One aspartate near the end of a helix has a whole stretch of antibody loop gathered around it. It belongs to our target, a coiled coil domain-containing protein from Thiotrichaceae.

Here is the target: MDTKHAYIKKMKAQLDELEANIGRYQAKADQASADAEIEYKAKVEELKEQRTEAKEWLDKVADASDDAWDSLKDGFTDAYDRMKKVFS

And here is the starting antibody Fv: VH: QVQLQESGGDLVKPGGSLRLSCAASGFTFSDYFMNWVRQAPGKGLEWLSSISRAGKGTNYADSVKGRFTISRDNAKNSLYLQMNSLRAEDTAVYYCARDSDPYSPGDGLDYWGQGTLVTVSS VL: QSALTQPPSASGSPGQSVTISCTGTSSVFGNDYGVSWYQQHPGKAPKLMIYEVSKRPSGVPDRFSGSKSGNTASLTVSGLQAEDEADYFCSSDGDDDTLVFGGGTKLTVL

The predicted pose of the binder on its target:
């Protein structure tokens, strides 16, 4: 049912949401007391790690042929599902 | 600052071959999908082909599949279109265009070259 | 042959608004694929005005807006100016990483 294009669009949407949340938590860190700042910065680093993984998967599949996509699809989907849980 | 410059358009006979080039500058060429689009005189735009950042993924319109080959040389910041078995209906201005989306083609062609004219006539 | 249908012409007076339609089949538009709009002046290359249905590239005035409802995408040009007189093309992703263009609309500013 879902094409490679459709999977890429879903991951791109999650990446956009990650970028927005990184910005939101960075702003909270900038305005926080010293104690709260540590927690907000830790959340920012967690989200940046997720962003890095999402971009790495997008990079892998962007140049993939149809045959290569068949072998990457499960890993891509697993990464997408893990990232989606960060927001739910 | 982003610049795309096509070259290689010429007059050719039906059945002939021609190779178009597109020189890119002002951006990191290897970060972008690239496209070829043509426009017959007085007509609309027709997408022809796309190529992924490293050149491993290619796609073609049915009208040119099997006759045209897109390729790129990232070391030379250059995009190519090899056109074989040319027909009169291939007469058009040929544009190269940068895709705005780094992960999939067709999401908006944000920079275009000036075009190069190919005429296929007896 | 284009799978996207545009009216061949549209017109409006300076300062007014004009909407150009782009109608596809459900197989082209029904999957929430992105829509782009291009402006082309005579003798010039096309210029991207709208992408992903409604987003504007940097440098494109906010009087250009895009929308989509069902199988019809629309480009609205408000506050019409003489330089808006041009050909306008819609485009959409096809299946399997292809791209299709509409037939184009010639906008005249009267």
């Amino acid at each position: 049912m879902d094409t490679k294009h459709a999977y890429i669009k879903k991951m791109k949407a999650q990446l956009d949401e990650l970028e927005a949340n990184i910005g939101r938590y960075q702003a909270k860190a900038d305005q926080a007391s010293a104690d709260a700042e540590i927690e907000y910065k830790a959340k920012v680093e967690e989200l940046k790690e997720q962003r890095t993984e999402a971009k790495e998967w997008l990079d892998k599949v962007a140049d993939a042929s149809d045959d290569a996509w068949d072998s990457l699809k499960d890993g891509f989907t697993d990464a997408y599902d893990r990232m989606k849980k960060v927001f739910s | 600052q982003v610049q795309l410059q096509e070259s290689g358009g010429d007059l050719v006979k039906p059945g002939g071959s021609l190779r178009l080039s597109c020189a890119a500058s002002g951006f990191t060429f290897s970060d972008y999908f690239m496209n070829w689009v043509r426009q017959a005189p007085g007509k609309g735009l027709e997408w022809l082909s796309s190529i992924s950042r490293a050149g491993k993924g290619t796609n073609y319109a049915d009208s040119v599949k099997g006759r045209f080959t897109i390729s790129r040389d990232n070391a030379k910041n250059s995009l190519y279109l090899q056109m074989n078995s040319l027909r009169a209906e291939d007469t058009a201005v040929y544009y190269c265009a940068r895709d705005s989306d780094p992960y999939s083609p067709g999401d908006g062609l944000d920079y275009w070259g000036q075009g190069t004219l190919v005429t296929v006539s007896s | 042959q284009s799978a996207l249908t545009q009216p061949p012409s549209a017109s409006g007076s300076p300062g007014q608004s004009v909407t150009i339609s782009c109608t596809g089949t459900s197989s082209v538009f029904g999957n929430d694929y992105g829509v782009s709009w291009y402006q082309q002046h005579p003798g010039k290359a096309p210029k991207l005005m709208i992408y992903e249905v409604s987003k504007r590239p940097s440098g494109v005035p906010d009087r250009f807006s895009g929308s989509k409802s069902g199988n019809t995408a629309s480009l609205t040009v408000s506050g019409l100016q003489a330089e808006d007189e041009a050909d306008y093309f819609c485009s959409s992703d096809g299946d399997d990483d292809t791209l299709v263009f509409g037939g184009g609309t010639k906008l005249t500013v009267l």

All the structures are computed, so read every effect on binding as a prediction rather than a measurement. Numbering is sequential along each chain, and antibody residues are labelled heavy-chain or light-chain.

That aspartate is target D63, which hydrogen-bonds with CDR-H2. CDR-H3 reaches target I8, K12 and L58, while the light chain meets target H5 and K9. We compare each design with the reference, the best so far, beginning with this Fv.

We start with heavy-chain F33→M in CDR-H1, where the phenylalanine rests on target A62. Affinity is expected to stay about the same, so we keep the reference. Methionine finds no lasting contact, but CDR-H3 gains interactions with target K9, K12 and D59, which may compensate.

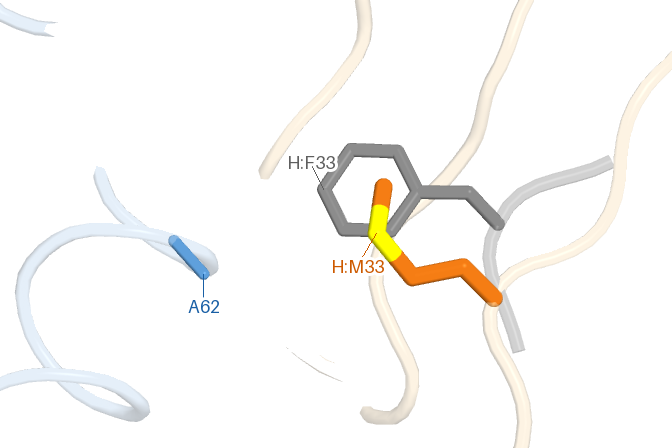
Heavy-chain F33→M beside target A62, with the old side chain gray, the new one orange and the target blue. The close-ups each come from a single predicted structure, whose polar contacts are dashed; the description keeps to bonds found in a majority of the models.

Next we combine heavy-chain R53→L, A54→V and Y103→R. In CDR-H2, the arginine forms a salt bridge with target D59 and the alanine's backbone bonds to D63; in CDR-H3, the tyrosine lies against target K12 and L58. The combination is expected to reduce affinity. No reliable pose emerges, though losing a salt bridge and bringing positive charge near a lysine are both plausible costs.

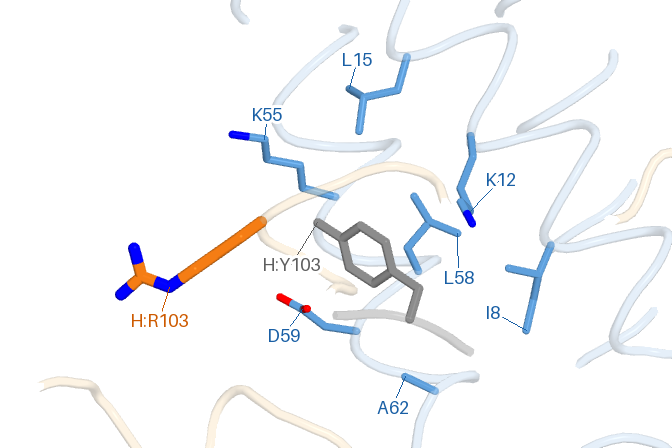
Heavy-chain Y103→R overlaid on the reference pose, near target K12, L58 and D59.

Light-chain D96→E lengthens a CDR-L3 acid that only grazes target T3. This is expected to enhance affinity, and it becomes the reference. Glutamate still only grazes T3, so its own contacts don't explain the gain. Elsewhere, heavy-chain Y103 picks up target D59 and heavy-chain P105 meets target H5, while some light-chain contacts with H5 disappear.

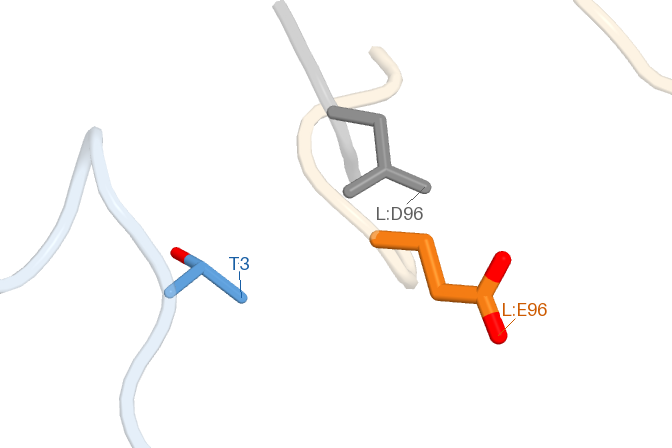
Light-chain D96→E beside target T3.

Now take heavy-chain D101→W and S104→M in CDR-H3. The aspartate pairs with target K12, and the serine sits against target H5 and I8. We expect sharply reduced affinity. The complex can't be modelled with confidence; replacing the lysine's charge partner with a bulky ring is a likely problem, but the methionine could contribute too.

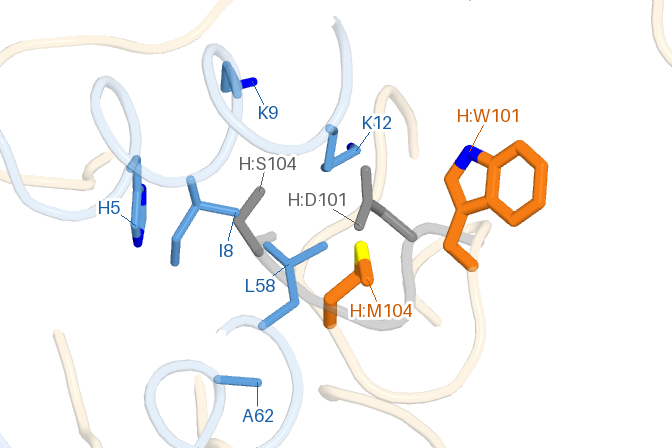
Heavy-chain D101→W and S104→M overlaid on the reference pose, near target H5, I8 and K12.

In the same loop we try heavy-chain Y103→I and D107→E. The tyrosine contacts target K12, L58 and D59, while the aspartate just brushes target K9. Together they are expected to reduce affinity greatly. Without a dependable pose, we can only suggest that isoleucine lacks the ring's reach, or that the longer acid disturbs the loop.

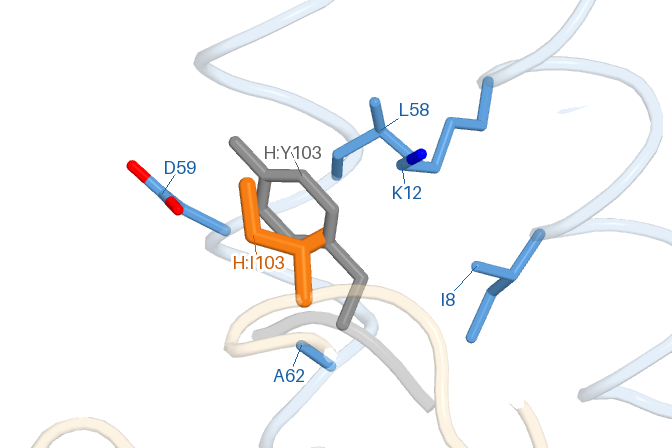
Heavy-chain Y103→I with target I8, K12, L58, D59 and A62.

Consider heavy-chain A54→K with light-chain D93→H. The alanine bonds to target D63 through its backbone, and the CDR-L3 aspartate makes a salt bridge with target K9. The pair is expected to enhance affinity, and both mutations join the reference. Lysine lies against D63 and forms a salt bridge with it, whereas histidine only skims target H5. Light-chain Y33 also regains its contact with H5. A positive charge beside the target's acid is an appealing explanation, but neither mutation is tested alone.

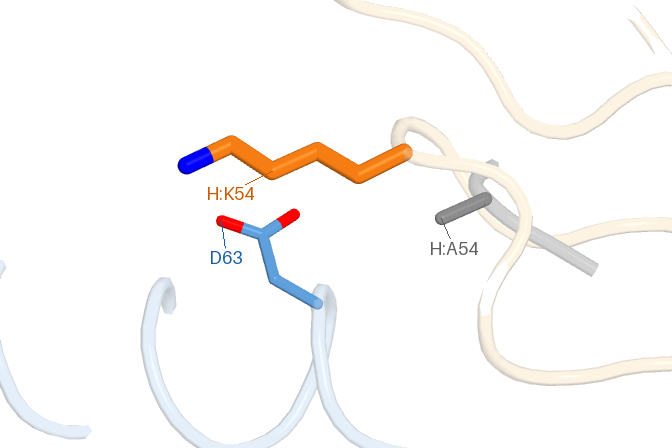
Heavy-chain A54→K beside target D63.

Next door, heavy-chain R53→D reverses the charge of a residue that now makes salt bridges with target D59 and D63. The expected result is greatly reduced affinity. There is no trustworthy pose, but an acid facing those acids would presumably turn attraction into repulsion.

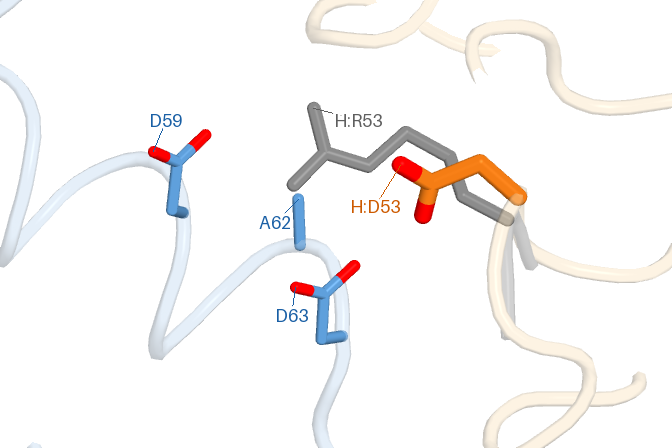
Heavy-chain R53→D overlaid on the reference pose, near target D59, A62 and D63.

What about heavy-chain F33→W with Y103→R? The phenylalanine touches target A62, and the tyrosine spans target K12, L58 and D59. This design is expected to reduce affinity severely, and its placement is uncertain. Tryptophan may crowd the helix at A62, and arginine may be a poor cover for the hydrophobic L58.

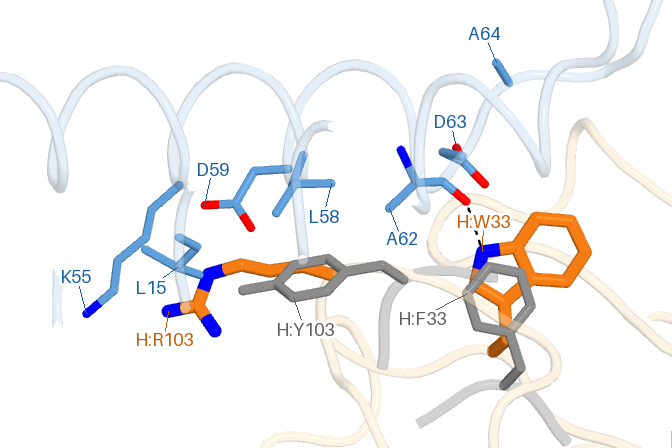
Heavy-chain F33→W and Y103→R with target L58, D59 and A62.

Another design makes heavy-chain F33→W and Y103→W, plus light-chain H93→S. The original rings have the contacts we just saw, and the histidine lightly touches target H5. Here we expect a large reduction in affinity. No pose is convincing enough to inspect. Enlarging both rings may overfill the space around target A62, although we can't separate that from the serine's effect.

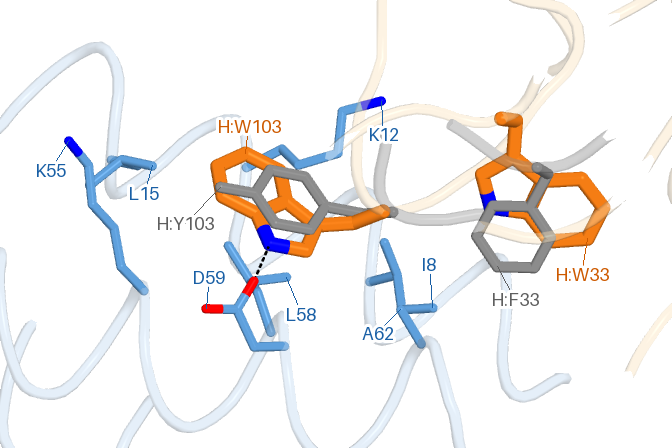
Heavy-chain F33→W and Y103→W with target K12, L15, L58 and A62.

Heavy-chain D107→S replaces an aspartate that, in the current reference, hydrogen-bonds to target H5. On its own, this is expected to reduce affinity sharply. We get no reliable view of the serine, but being shorter and uncharged, it may fail to hold the histidine or to support the shape of CDR-H3.

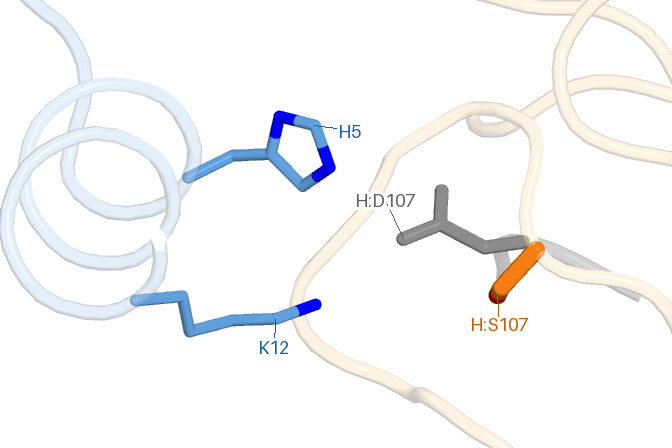
Heavy-chain D107→S overlaid on the reference pose, near target H5 and K12.

Heavy-chain S104→P changes a residue now in only glancing contact with target H5 and I8. Affinity is expected to be much reduced, and the bound arrangement is unresolved. Such faint contacts hardly explain the loss. Proline restricts the backbone and removes its amide hydrogen, so a distorted loop seems more likely.

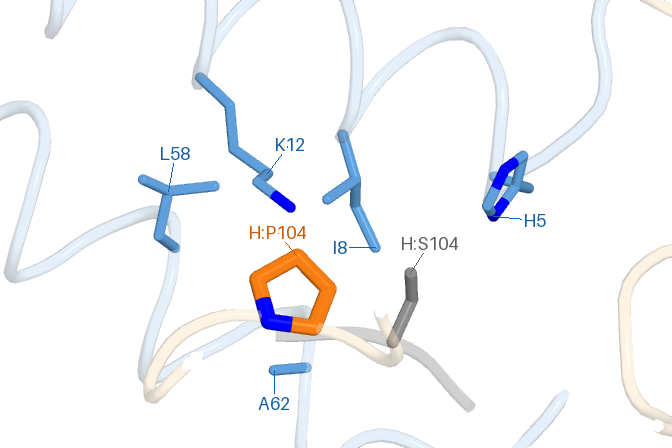
Heavy-chain S104→P with target H5, I8 and K12.

We then pair heavy-chain R53→Y with Y103→T, changing the arginine that bridges to target D59 and D63 and the ring that covers target K12, L58 and D59. These mutations are expected to reduce affinity substantially. With no credible pose, our inference is that tyrosine can't supply the charge and threonine can't supply the surface; either could matter.

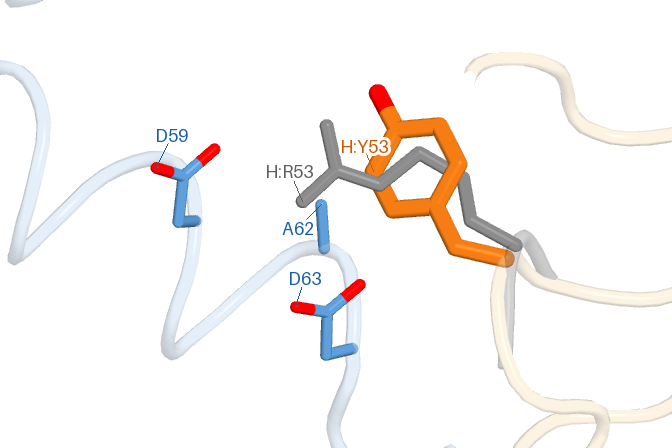
Heavy-chain R53→Y overlaid on the reference pose, near target D59, A62 and D63.

Over in CDR-L1, light-chain Y33→R replaces a ring resting on target H5. A steep reduction in affinity is expected. Arginine makes only marginal contact with target T3 and K9, and across the interface heavy-chain K54 loses its salt bridge to target D63. Probably this patch prefers a neutral ring to a positive charge near K9.

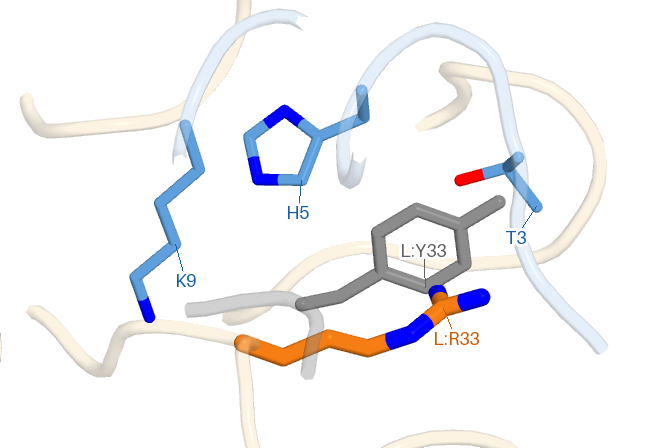
Light-chain Y33→R with target T3, H5 and K9.

Now we combine heavy-chain Y103→W and S104→I with light-chain Y33→F. The heavy-chain tyrosine contacts target K12, L58 and D59, the serine grazes target H5 and I8, and the light-chain tyrosine leans on H5. This set is expected to enhance affinity, and we carry all three forward.

Tryptophan lies against target K12, L15, K55, L58 and A62 and hydrogen-bonds to D59. Isoleucine settles onto target H5 and I8, and phenylalanine covers target H5, A6 and K9. Broader nonpolar packing, which lysines can offer through their carbon chains, seems to outweigh the salt bridges that heavy-chain R53 and K54 lose with target D63. The credit belongs to the set: the same tryptophan fared badly with different companions.

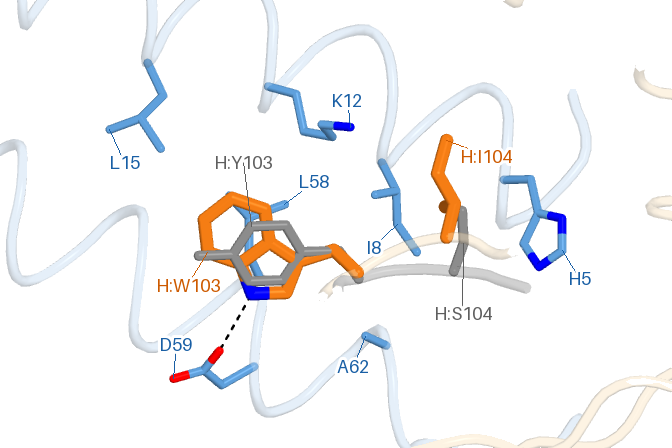
Heavy-chain Y103→W and S104→I with target H5, I8, K12, L15, L58, D59 and A62.

Heavy-chain T58→I alters a CDR-H2 residue with no persistent target contact. It is expected to reduce affinity. Isoleucine doesn't engage the target either, but a backbone hydrogen bond to target D63 is lost at heavy-chain G55 and gained at heavy-chain R53. That exchange doesn't clearly explain the result, though it suggests the loop shifts.

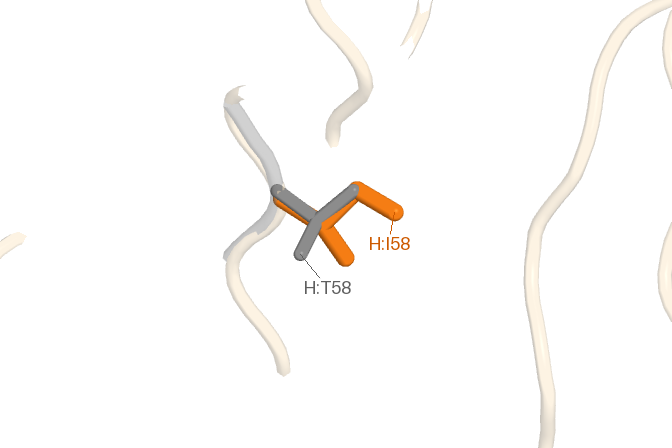
Heavy-chain T58→I, with no target residue near enough to draw.

Take heavy-chain F33→L together with G57→L. The phenylalanine sits on target A62, and the CDR-H2 glycine bonds backbone to backbone with target D63. We expect this to reduce affinity greatly. Heavy-chain L33 has no stable contact, and heavy-chain L57 presses against D63 without that bond, while heavy-chain S52 and K54 lose contacts there. Since methionine earlier gave up A62 at little cost, crowding around D63 is the likelier cause, though it isn't isolated.

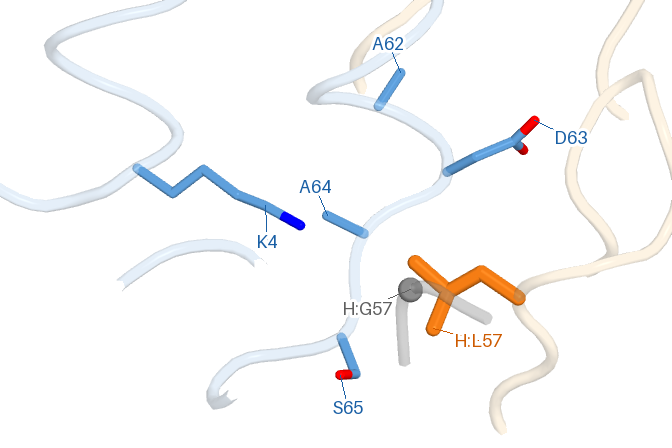
Heavy-chain G57→L with target A62, D63, A64 and S65.

Heavy-chain I104→Y puts a ring where isoleucine fits against target H5 and I8. The mutation is expected to reduce affinity by a wide margin. Tyrosine touches the same residues, but heavy-chain W103 loses target K55, heavy-chain P105 loses target H5, and light-chain D97 loses its hydrogen bond to target T3. Although light-chain E96 gains contacts, the larger side chain probably pushes its neighbours out of position.

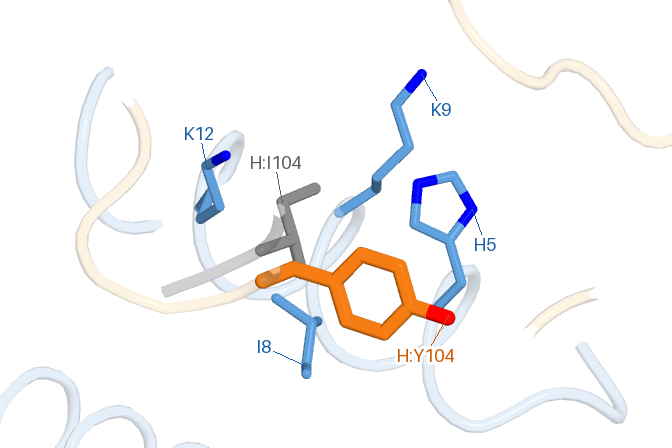
Heavy-chain I104→Y with target H5, I8, K9 and K12.

Our best design therefore carries heavy-chain A54→K, Y103→W and S104→I, with light-chain Y33→F, D93→H and D96→E. Together these are expected to enhance affinity greatly over the start, and the modelled interface is moderately confident.

Here is its sequence: VH: QVQLQESGGDLVKPGGSLRLSCAASGFTFSDYFMNWVRQAPGKGLEWLSSISRKGKGTNYADSVKGRFTISRDNAKNSLYLQMNSLRAEDTAVYYCARDSDPWIPGDGLDYWGQGTLVTVSS VL: QSALTQPPSASGSPGQSVTISCTGTSSVFGNDFGVSWYQQHPGKAPKLMIYEVSKRPSGVPDRFSGSKSGNTASLTVSGLQAEDEADYFCSSHGDEDTLVFGGGTKLTVL

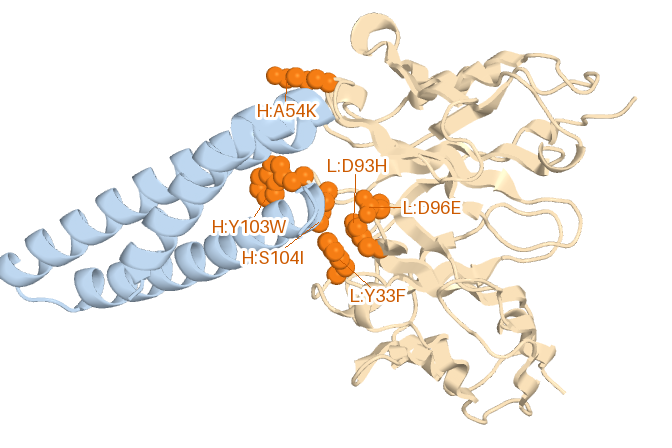
The whole final complex, with the target pale blue, the antibody pale orange and the mutated side chains as orange spheres.

So what does this target want? The predictions favor fitted hydrophobic packing across its helices: tryptophan at heavy-chain 103 reaching target L15 and L58, isoleucine at heavy-chain 104 on target H5 and I8, and phenylalanine at light-chain 33 over target H5, A6 and K9, taken as a set.

Around that core they favor complementary charges, with heavy-chain R53 facing target D59 and heavy-chain D101 facing target K12. They also favor keeping aspartate at heavy-chain 107 and glutamate at light-chain 96, while light-chain D97 hydrogen-bonds along target T3 to H5. Target D63 is best held by heavy-chain S52 and the CDR-H2 backbone, with heavy-chain K54 alongside and the loop's glycines and threonine left in place.

The predictions argue against an acid at heavy-chain 53, arginine at light-chain 33, and proline or tyrosine at heavy-chain 104. More tentatively, because the evidence comes from combinations, avoid a nonaromatic residue at heavy-chain 103, tryptophan at heavy-chain 33 and bulk at heavy-chain 57. Added size appears to pay only where the surrounding loops can keep their hold on the target.